# Antibody Fv variants against PurS

The target was the bacterial phosphoribosylformylglycinamidine synthase subunit PurS.

Target sequence: MLKAYIDVTLKKSILDPQGTAVKEGLSKLGFEVETVRIGKHIEVTLNDMNRENAEKLIDEMCLKLLINPEIEVYSYRIEEE

Starting Fv, numbered sequentially along each chain: VH: QVQLQESGPGLVKPSETLSLTCTVSGFSVGDKFWHWVRQAPGKGLEWLGVIHPGGITNYNTPFTSRLTISVDTSKNQFSLKLSSVTAADTAVYYCARLDVKDDTHWGQGTLVTVSS VL: EIVLTQSPDFQSVTPKEKVTITCRASQSVTKNLHWYQQKPDQSPKLLIKHAKFLASGIPSRFSGSGSGTDFTLTINSLEAEDAATYYCQQDDEDPYTFGQGTKLEIK

This is the structural model for those sequences.
């Protein structure tokens, strides 16, 4: 079994209202930060396959469904379980 | 099937405003990313800017003071205005949808010459 | 802004040979690197998306690889119709940028 751990975030140029709201909340609590960006974490369990094929499959899943490529970027790591 | 076609004057005098319109068919212009790209004769491709869903624009840095991109949903069009043009703005202008998920769509391009 | 540098600028190639074109980004673009073909007096045509995936209708002799900063477009048996200028393009961040182009000619 292989497991992919996928992080999805907005591209830098895309406005992040959720991150802005969190930054405002942190400021009201006395925490001053430059920025806050909010993303998604996705875990996918795959059947046994070689790592190269798993990477291609995860890239296809991300580009076809798991992200919107116009506004989001992704990264991942794959581990044996 | 999505199609884009540029229209507008092919000749513009220096210091005046270059104005182009892209007519979109097969697809609603609303709530999408629409791009302008140009190519000077014999040169490479240069991204000019984009209009986002909801109307926010991002322009390439050299053009921030001169460029306006807008959308007209009633005509299913989006437009480019480039003010204060010089001979350096002579180029083929492309309107484009640069969403690679759909293999991108480009107009055929229109040559705009800046000359007295 | 992210600068994309292609190599070579120009190549004259015999039909049936393998051609390799490289694109180097000034910072990581992850896999947000795409390849276009442009023939004279035509609009650019998408060949490869996200570094390695063929666009619809593109022959399998075209392939792409890379991630981060170093990317390669390969034509594995050049055909006469492949004479064109090739551009890499990134959409990882604004402004979108293109490489300077690589012109391929047939010997």
């Amino acid at each position: 079994m292989l497991k992919a751990y996928i992080d999805v975030t907005l591209k830098k140029s895309i406005l992040d209202p959720q991150g802005t709201a969190v930054k405002e909340g942190l400021s009201k609590l006395g925490f001053e930060v430059e920025t806050v960006r909010i993303g998604k974490h996705i875990e996918v369990t795959l059947n046994d396959m070689n790592r190269e094929n798993a990477e291609k499959l995860i890239d296809e899943m991300c580009l076809k469904l798991l992200i919107n490529p116009e506004i989001e970027v992704y990264s991942y790591r794959i581990e044996e379980e | 099937q999505v199609q884009l076609q540029e229209s507008g004057p092919g000749l513009v005098k220096p210091s005046e405003t270059l104005s182009l319109t892209c007519t979109v068919s097969g697809f609603s212009v609303g709530d999408k990313f629409w791009h302008w790209v140009r190519q000077a004769p014999g040169k490479g491709l240069e991204w000019l800017g984009v209009i986002h869903p909801g109307g926010i624009t991002n322009y390439n840095t050299p053009f921030t003071s001169r460029l306006t991109i807008s959308v007209d949903t009633s005509k299913n069009q989006f437009s480019l205005k480039l003010s204060s043009v010089t001979a350096a703005d002579t180029a083929v202008y492309y309107c484009a949808r640069l969403d690679v998920k759909d293999d991108t769509h480009w107009g055929q391009g229109t040559l705009v010459t800046v000359s007295s | 802004e992210i600068v994309l540098t292609q190599s070579p600028d120009f190549q004259s190639v015999t039909p049936k040979e393998k051609v390799t074109i490289t694109c180097r980004a000034s910072q990581s673009v992850t896999k947000n690197l795409h390849w276009y073909q442009q023939k004279p007096d035509q609009s650019p045509k998408l060949l490869i998306k996200h570094a390695k995936f063929l666009a619809s209708g593109i022959p399998s002799r075209f392939s792409g690889s890379g991630s981060g900063t170093d990317f390669t477009l390969t034509i594995n048996s050049l055909e006469a119709e492949d004479a064109a200028t090739y551009y890499c393009q990134q959409d990882d961040e604004d402004p979108y940028t293109f490489g300077q182009g690589t012109k391929l000619e047939i010997k």

All structures and binding changes described here were computed from models of the interface, not measured.

## The VH loops

The first design made the change VH R97N in CDR-H3, where the arginine formed a salt bridge with E70 in a target loop. The change was expected to weaken the complex greatly. No reliable bound structure emerged, plausibly because the short, neutral asparagine could not offset the charge of target E70, which also lay close to the acidic VH D99.

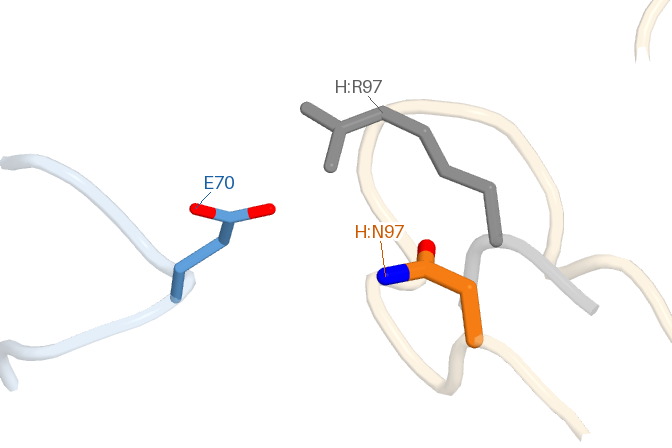
VH R97N beside target E70, with the old side chain in gray, the new one in orange and target residues in blue. In every panel, a dashed line is a polar contact in that particular model; the text follows the consensus of the predictions, so the two can differ.

The next design combined VH N58T in CDR-H2 with VH K101W in CDR-H3. The asparagine had grazed target S13, and the lysine had brushed target L63 and K64. Against the starting design, the pair was predicted to be far worse. The Fv could not be placed with confidence, and the loss could not be assigned to either change.

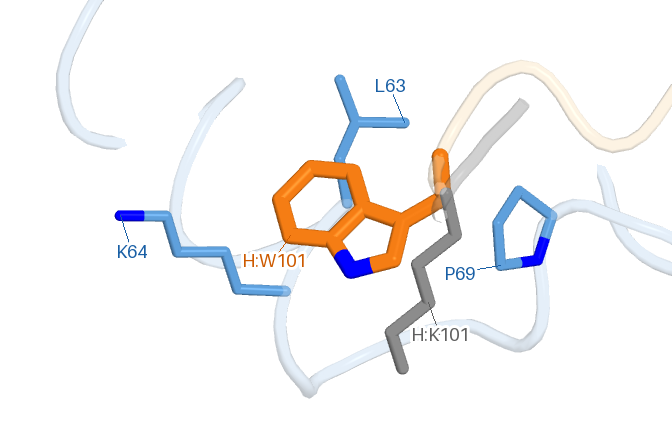
VH K101W with target L63, K64 and P69.

VH H52F replaced a CDR-H2 histidine that lightly touched target loop residues S13 and I14. The predicted effect on binding was a large decrease. The model gave no dependable complex, so the histidine's polarity or exact shape may have mattered more than its faint contacts suggested.

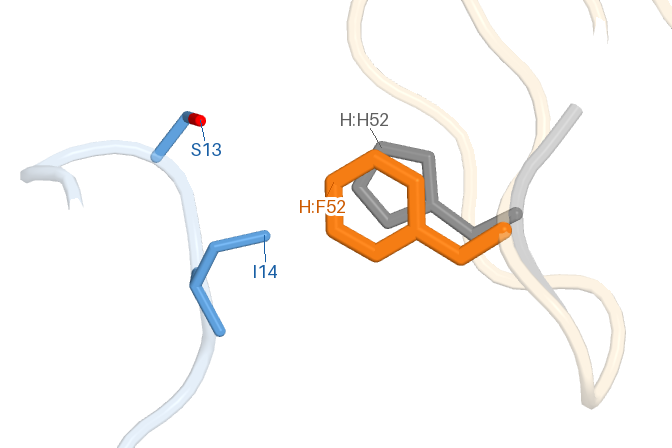
VH H52F with target S13 and I14.

VH K101M changed only the lysine at the edge of target helix residues L63 and K64. This variant was modelled to bind far worse, and its binding geometry was uncertain. Methionine has roughly lysine's length without its charge, which suggested that this peripheral position preferred a charged, water-friendly tip.

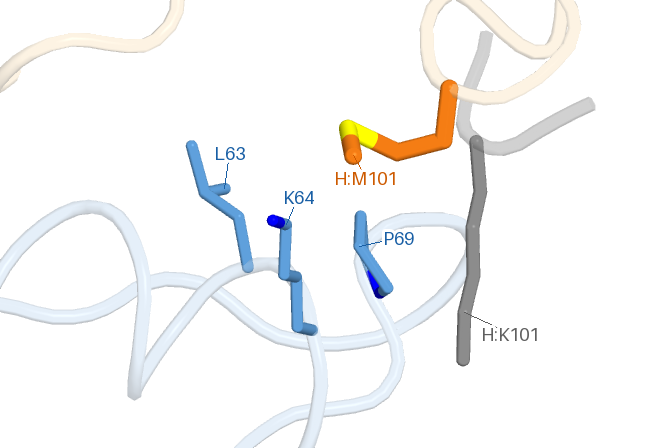
VH K101M with target L63, K64 and P69.

## Aromatic residues in CDR-L2 and CDR-H1

VL F53H altered a CDR-L2 ring that lay against the target helix at K56, D59, E60 and L63. It was expected to weaken the complex severely. No convincing pose remained. Phenylalanine probably covered the leucine and the carbon stems of the charged residues better than the smaller, more polar histidine could.

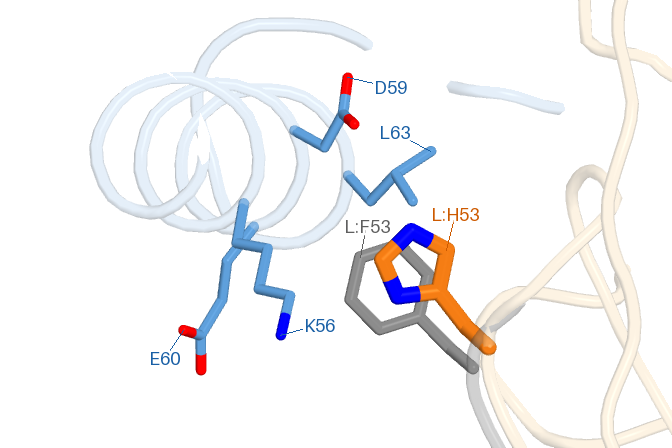
VL F53H with target K56, D59, E60 and L63.

VH F33H in CDR-H1 came together with VH N58R. The phenylalanine had rested on target I14, E70 and I71, while the asparagine only just reached target S13. The design was computed to be far worse than the start, still the best design so far, and yielded no trustworthy structure. A polar ring may have suited the isoleucines poorly, but the added arginine could equally have been responsible.

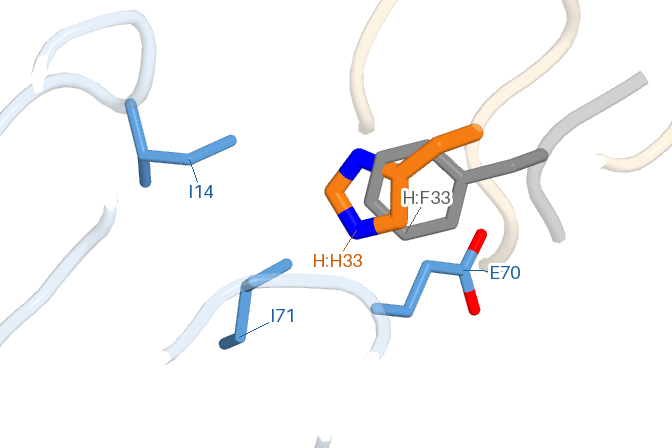
VH F33H with target I14, E70 and I71.

## Polar contacts with the target helix and loops

VL K52R in CDR-L2 was paired with VL E93D in CDR-L3. The lysine had packed against target D59 and formed a salt bridge with it, and the glutamate had formed a salt bridge with target K12. Predicted binding increased, and both changes were carried forward.

VL R52 kept the bridge to target D59 and now leaned on target K56. VL D93 packed against target K12 without a salt bridge, while nearby VL D91 gained one with target K11. Both changes preserved charge, so the benefit probably came from geometry, though neither was tested alone.

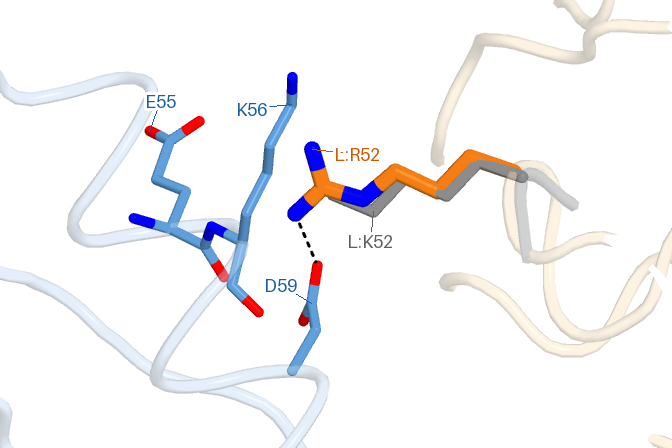
VL K52R with target E55, K56 and D59.

On this new background, VH K101Y replaced the lysine that skimmed target L63, K64 and P69. The variant was predicted to bind much more weakly. Its complex could not be modelled reliably. As with methionine and tryptophan, a large uncharged side chain seemed a poor fit here.

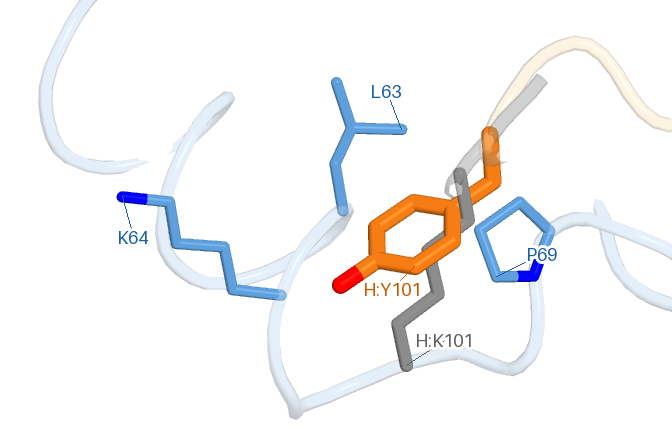
VH K101Y with target L63, K64 and P69.

VH R97W and VL D94P changed the arginine bridged to target E70 and a CDR-L3 aspartate that touched and hydrogen-bonded to target S13. Together they were expected to weaken the complex greatly. No clear bound arrangement was found. Neither new side chain could reproduce the old polar interaction, and proline may also have distorted the loop, so either could have done the damage.

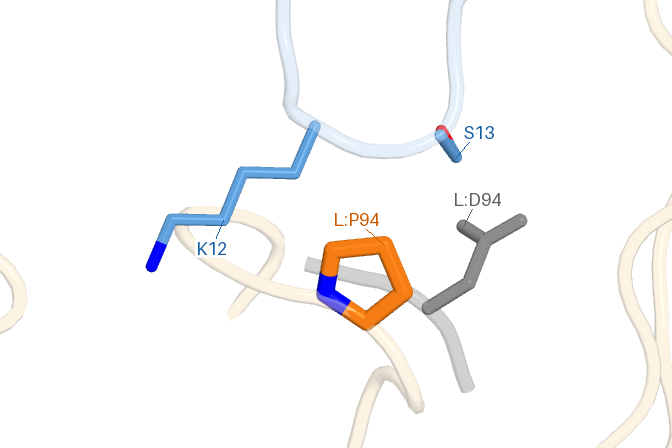
VL D94P with target K12 and S13.

VH H52A trimmed away the histidine ring bordering target S13 and I14. Compared with the best design so far, the prediction was far worse, with no credible pose. Since both a larger and a smaller nonpolar residue had fared badly, histidine may have provided a specific polar fit or supported its loop.

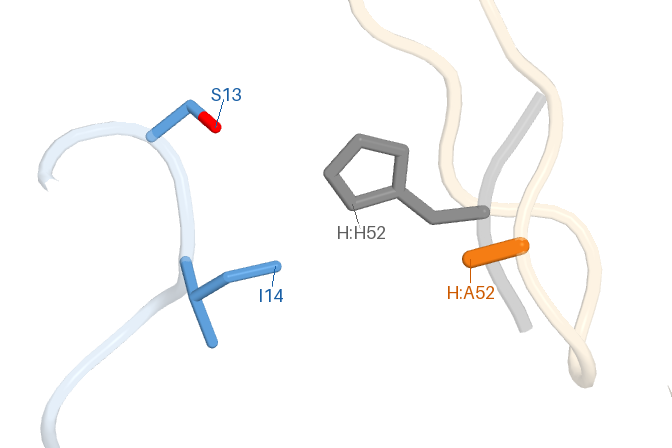
VH H52A with target S13 and I14.

## The target strand and surrounding contacts

VL T30R lengthened a CDR-L1 residue that had only glancing contact with target Y74. The computed result was an increase in binding, and the change was kept. The arginine packed against V73 on the same target strand, probably because its long side chain reached a surface that threonine could not.

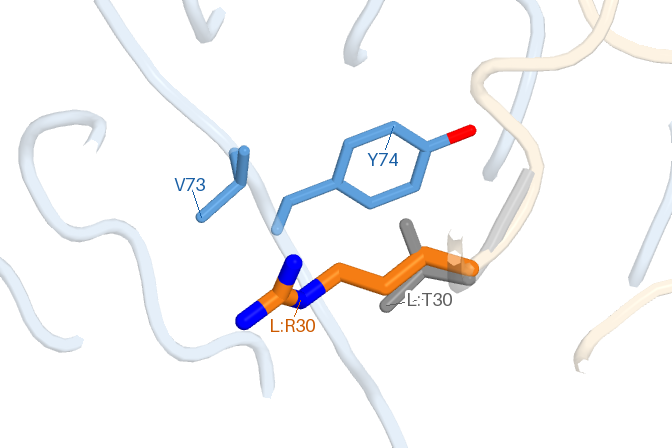
VL T30R with target V73 and Y74.

VH F33I and VH K101E replaced the ring lying on target I14, E70 and I71 and reversed the charge next to target L63 and K64. This variant was modelled to bind about as well as the best design so far and was not kept.

VH I33 packed against target E70 alone, and VH E101 grazed target L63 and P69. The salt bridge from VH R97 to target E70 disappeared, but VL D93 gained hydrogen bonds to target S13, including its backbone, and VL Y96 gained one to target K11. These gains may have balanced the losses. VH position 101 apparently did not require a positive charge, at least in this pairing.

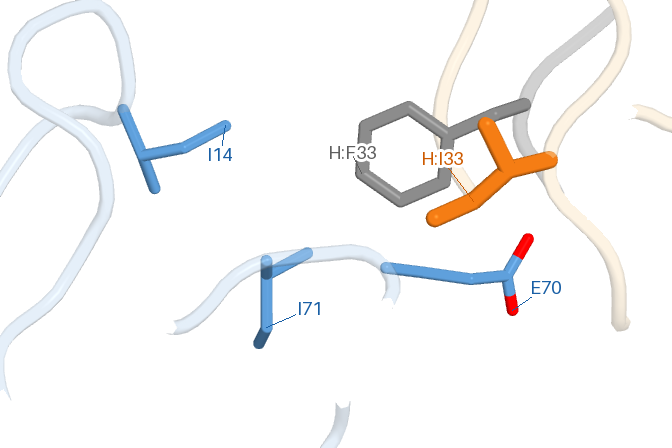
VH F33I with target I14, E70 and I71.

VL R52P was combined with VL Y96W in CDR-L3. The arginine had hydrogen-bonded to the backbone of target E55, rested on target K56 and bridged to target D59, whereas the tyrosine scarcely met target K11 and E70. The pair was expected to weaken the complex sharply. No reliable structure resulted. Proline's inability to make the arginine's helix contacts was a likely cause, although the bulkier tryptophan may have contributed.

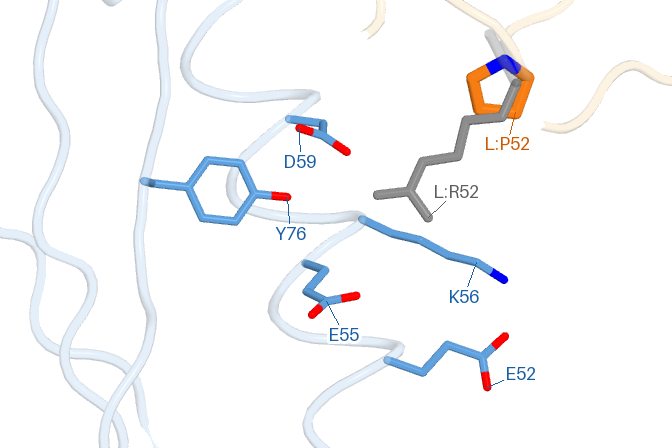
VL R52P with target E52, E55, K56, D59 and Y76.

## CDR-L3 near target K11 and V73

VL D92F replaced an aspartate in marginal contact with target K11 and V73. It was predicted to be better than the best design so far and was carried forward. The new ring packed against target V73, and VL R30 shifted from there to target S75. VL K31 stopped packing against target D59 but retained its salt bridge. A nonpolar ring was presumably a better partner for valine than a carboxylate was.

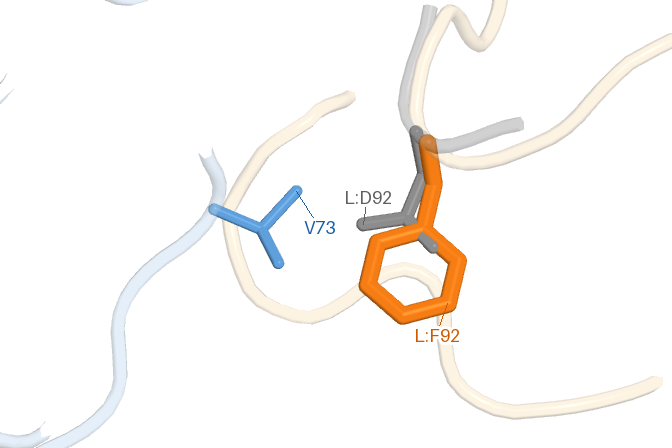
VL D92F with target V73.

VL D91P was tried with VL Y96H. The aspartate had held target K11 through a backbone hydrogen bond and a salt bridge, and the tyrosine had brushed the same lysine. Computed binding showed a large decrease. VL P91 kept the hydrogen bond but lost the salt bridge, VL H96 made no consistent target contact, and VL K31 again packed against target D59. The missing charge pair was a plausible cause, but the two changes were not separated.

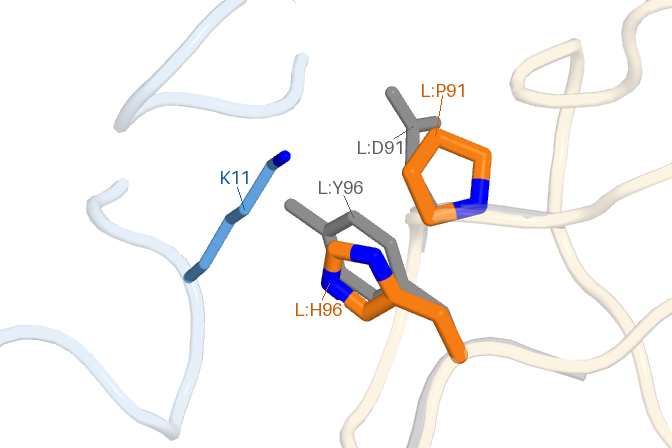
VL D91P and VL Y96H with target K11.

## The whole interface

The best design overall carried VL T30R, K52R, D92F and E93D, with VH unchanged. It was predicted to bind far better than the start, and its interface was modelled with confidence.

Final sequence: VH: QVQLQESGPGLVKPSETLSLTCTVSGFSVGDKFWHWVRQAPGKGLEWLGVIHPGGITNYNTPFTSRLTISVDTSKNQFSLKLSSVTAADTAVYYCARLDVKDDTHWGQGTLVTVSS VL: EIVLTQSPDFQSVTPKEKVTITCRASQSVRKNLHWYQQKPDQSPKLLIKHARFLASGIPSRFSGSGSGTDFTLTINSLEAEDAATYYCQQDFDDPYTFGQGTKLEIK

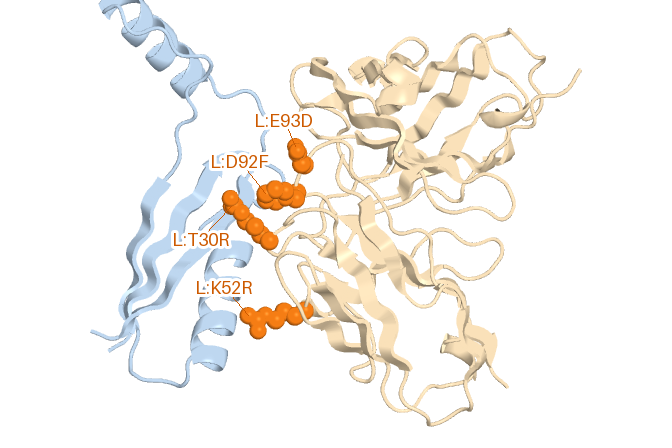
The final complex, with the target in pale blue, the binder in pale orange and side chains that differ from the start as orange spheres.

Along the target helix, the predictions favored basic residues at VL 31 and 52 facing target D59, with VL H50 and the hydrophobic VL F53 covering target L63. On the target strand, they favored reach and nonpolar surface: VL R30 against target Y74 and S75, and VL F92 against target V73.

The target loop from K11 to S13 was best matched by aspartates at VL 91, 93 and 94, with histidine at VH 52. Near target E70, the predictions favored arginine at VH 97 and a hydrophobic residue at VH 33, where isoleucine was tolerated in one pairing.

The predictions argued against histidine at VL 53, asparagine at VH 97, nonpolar replacements at VH 52 and large uncharged residues at VH 101, even though the last two positions touched the target only lightly when changed. Prolines in the VL contact loops also looked risky, although each was tested alongside another change.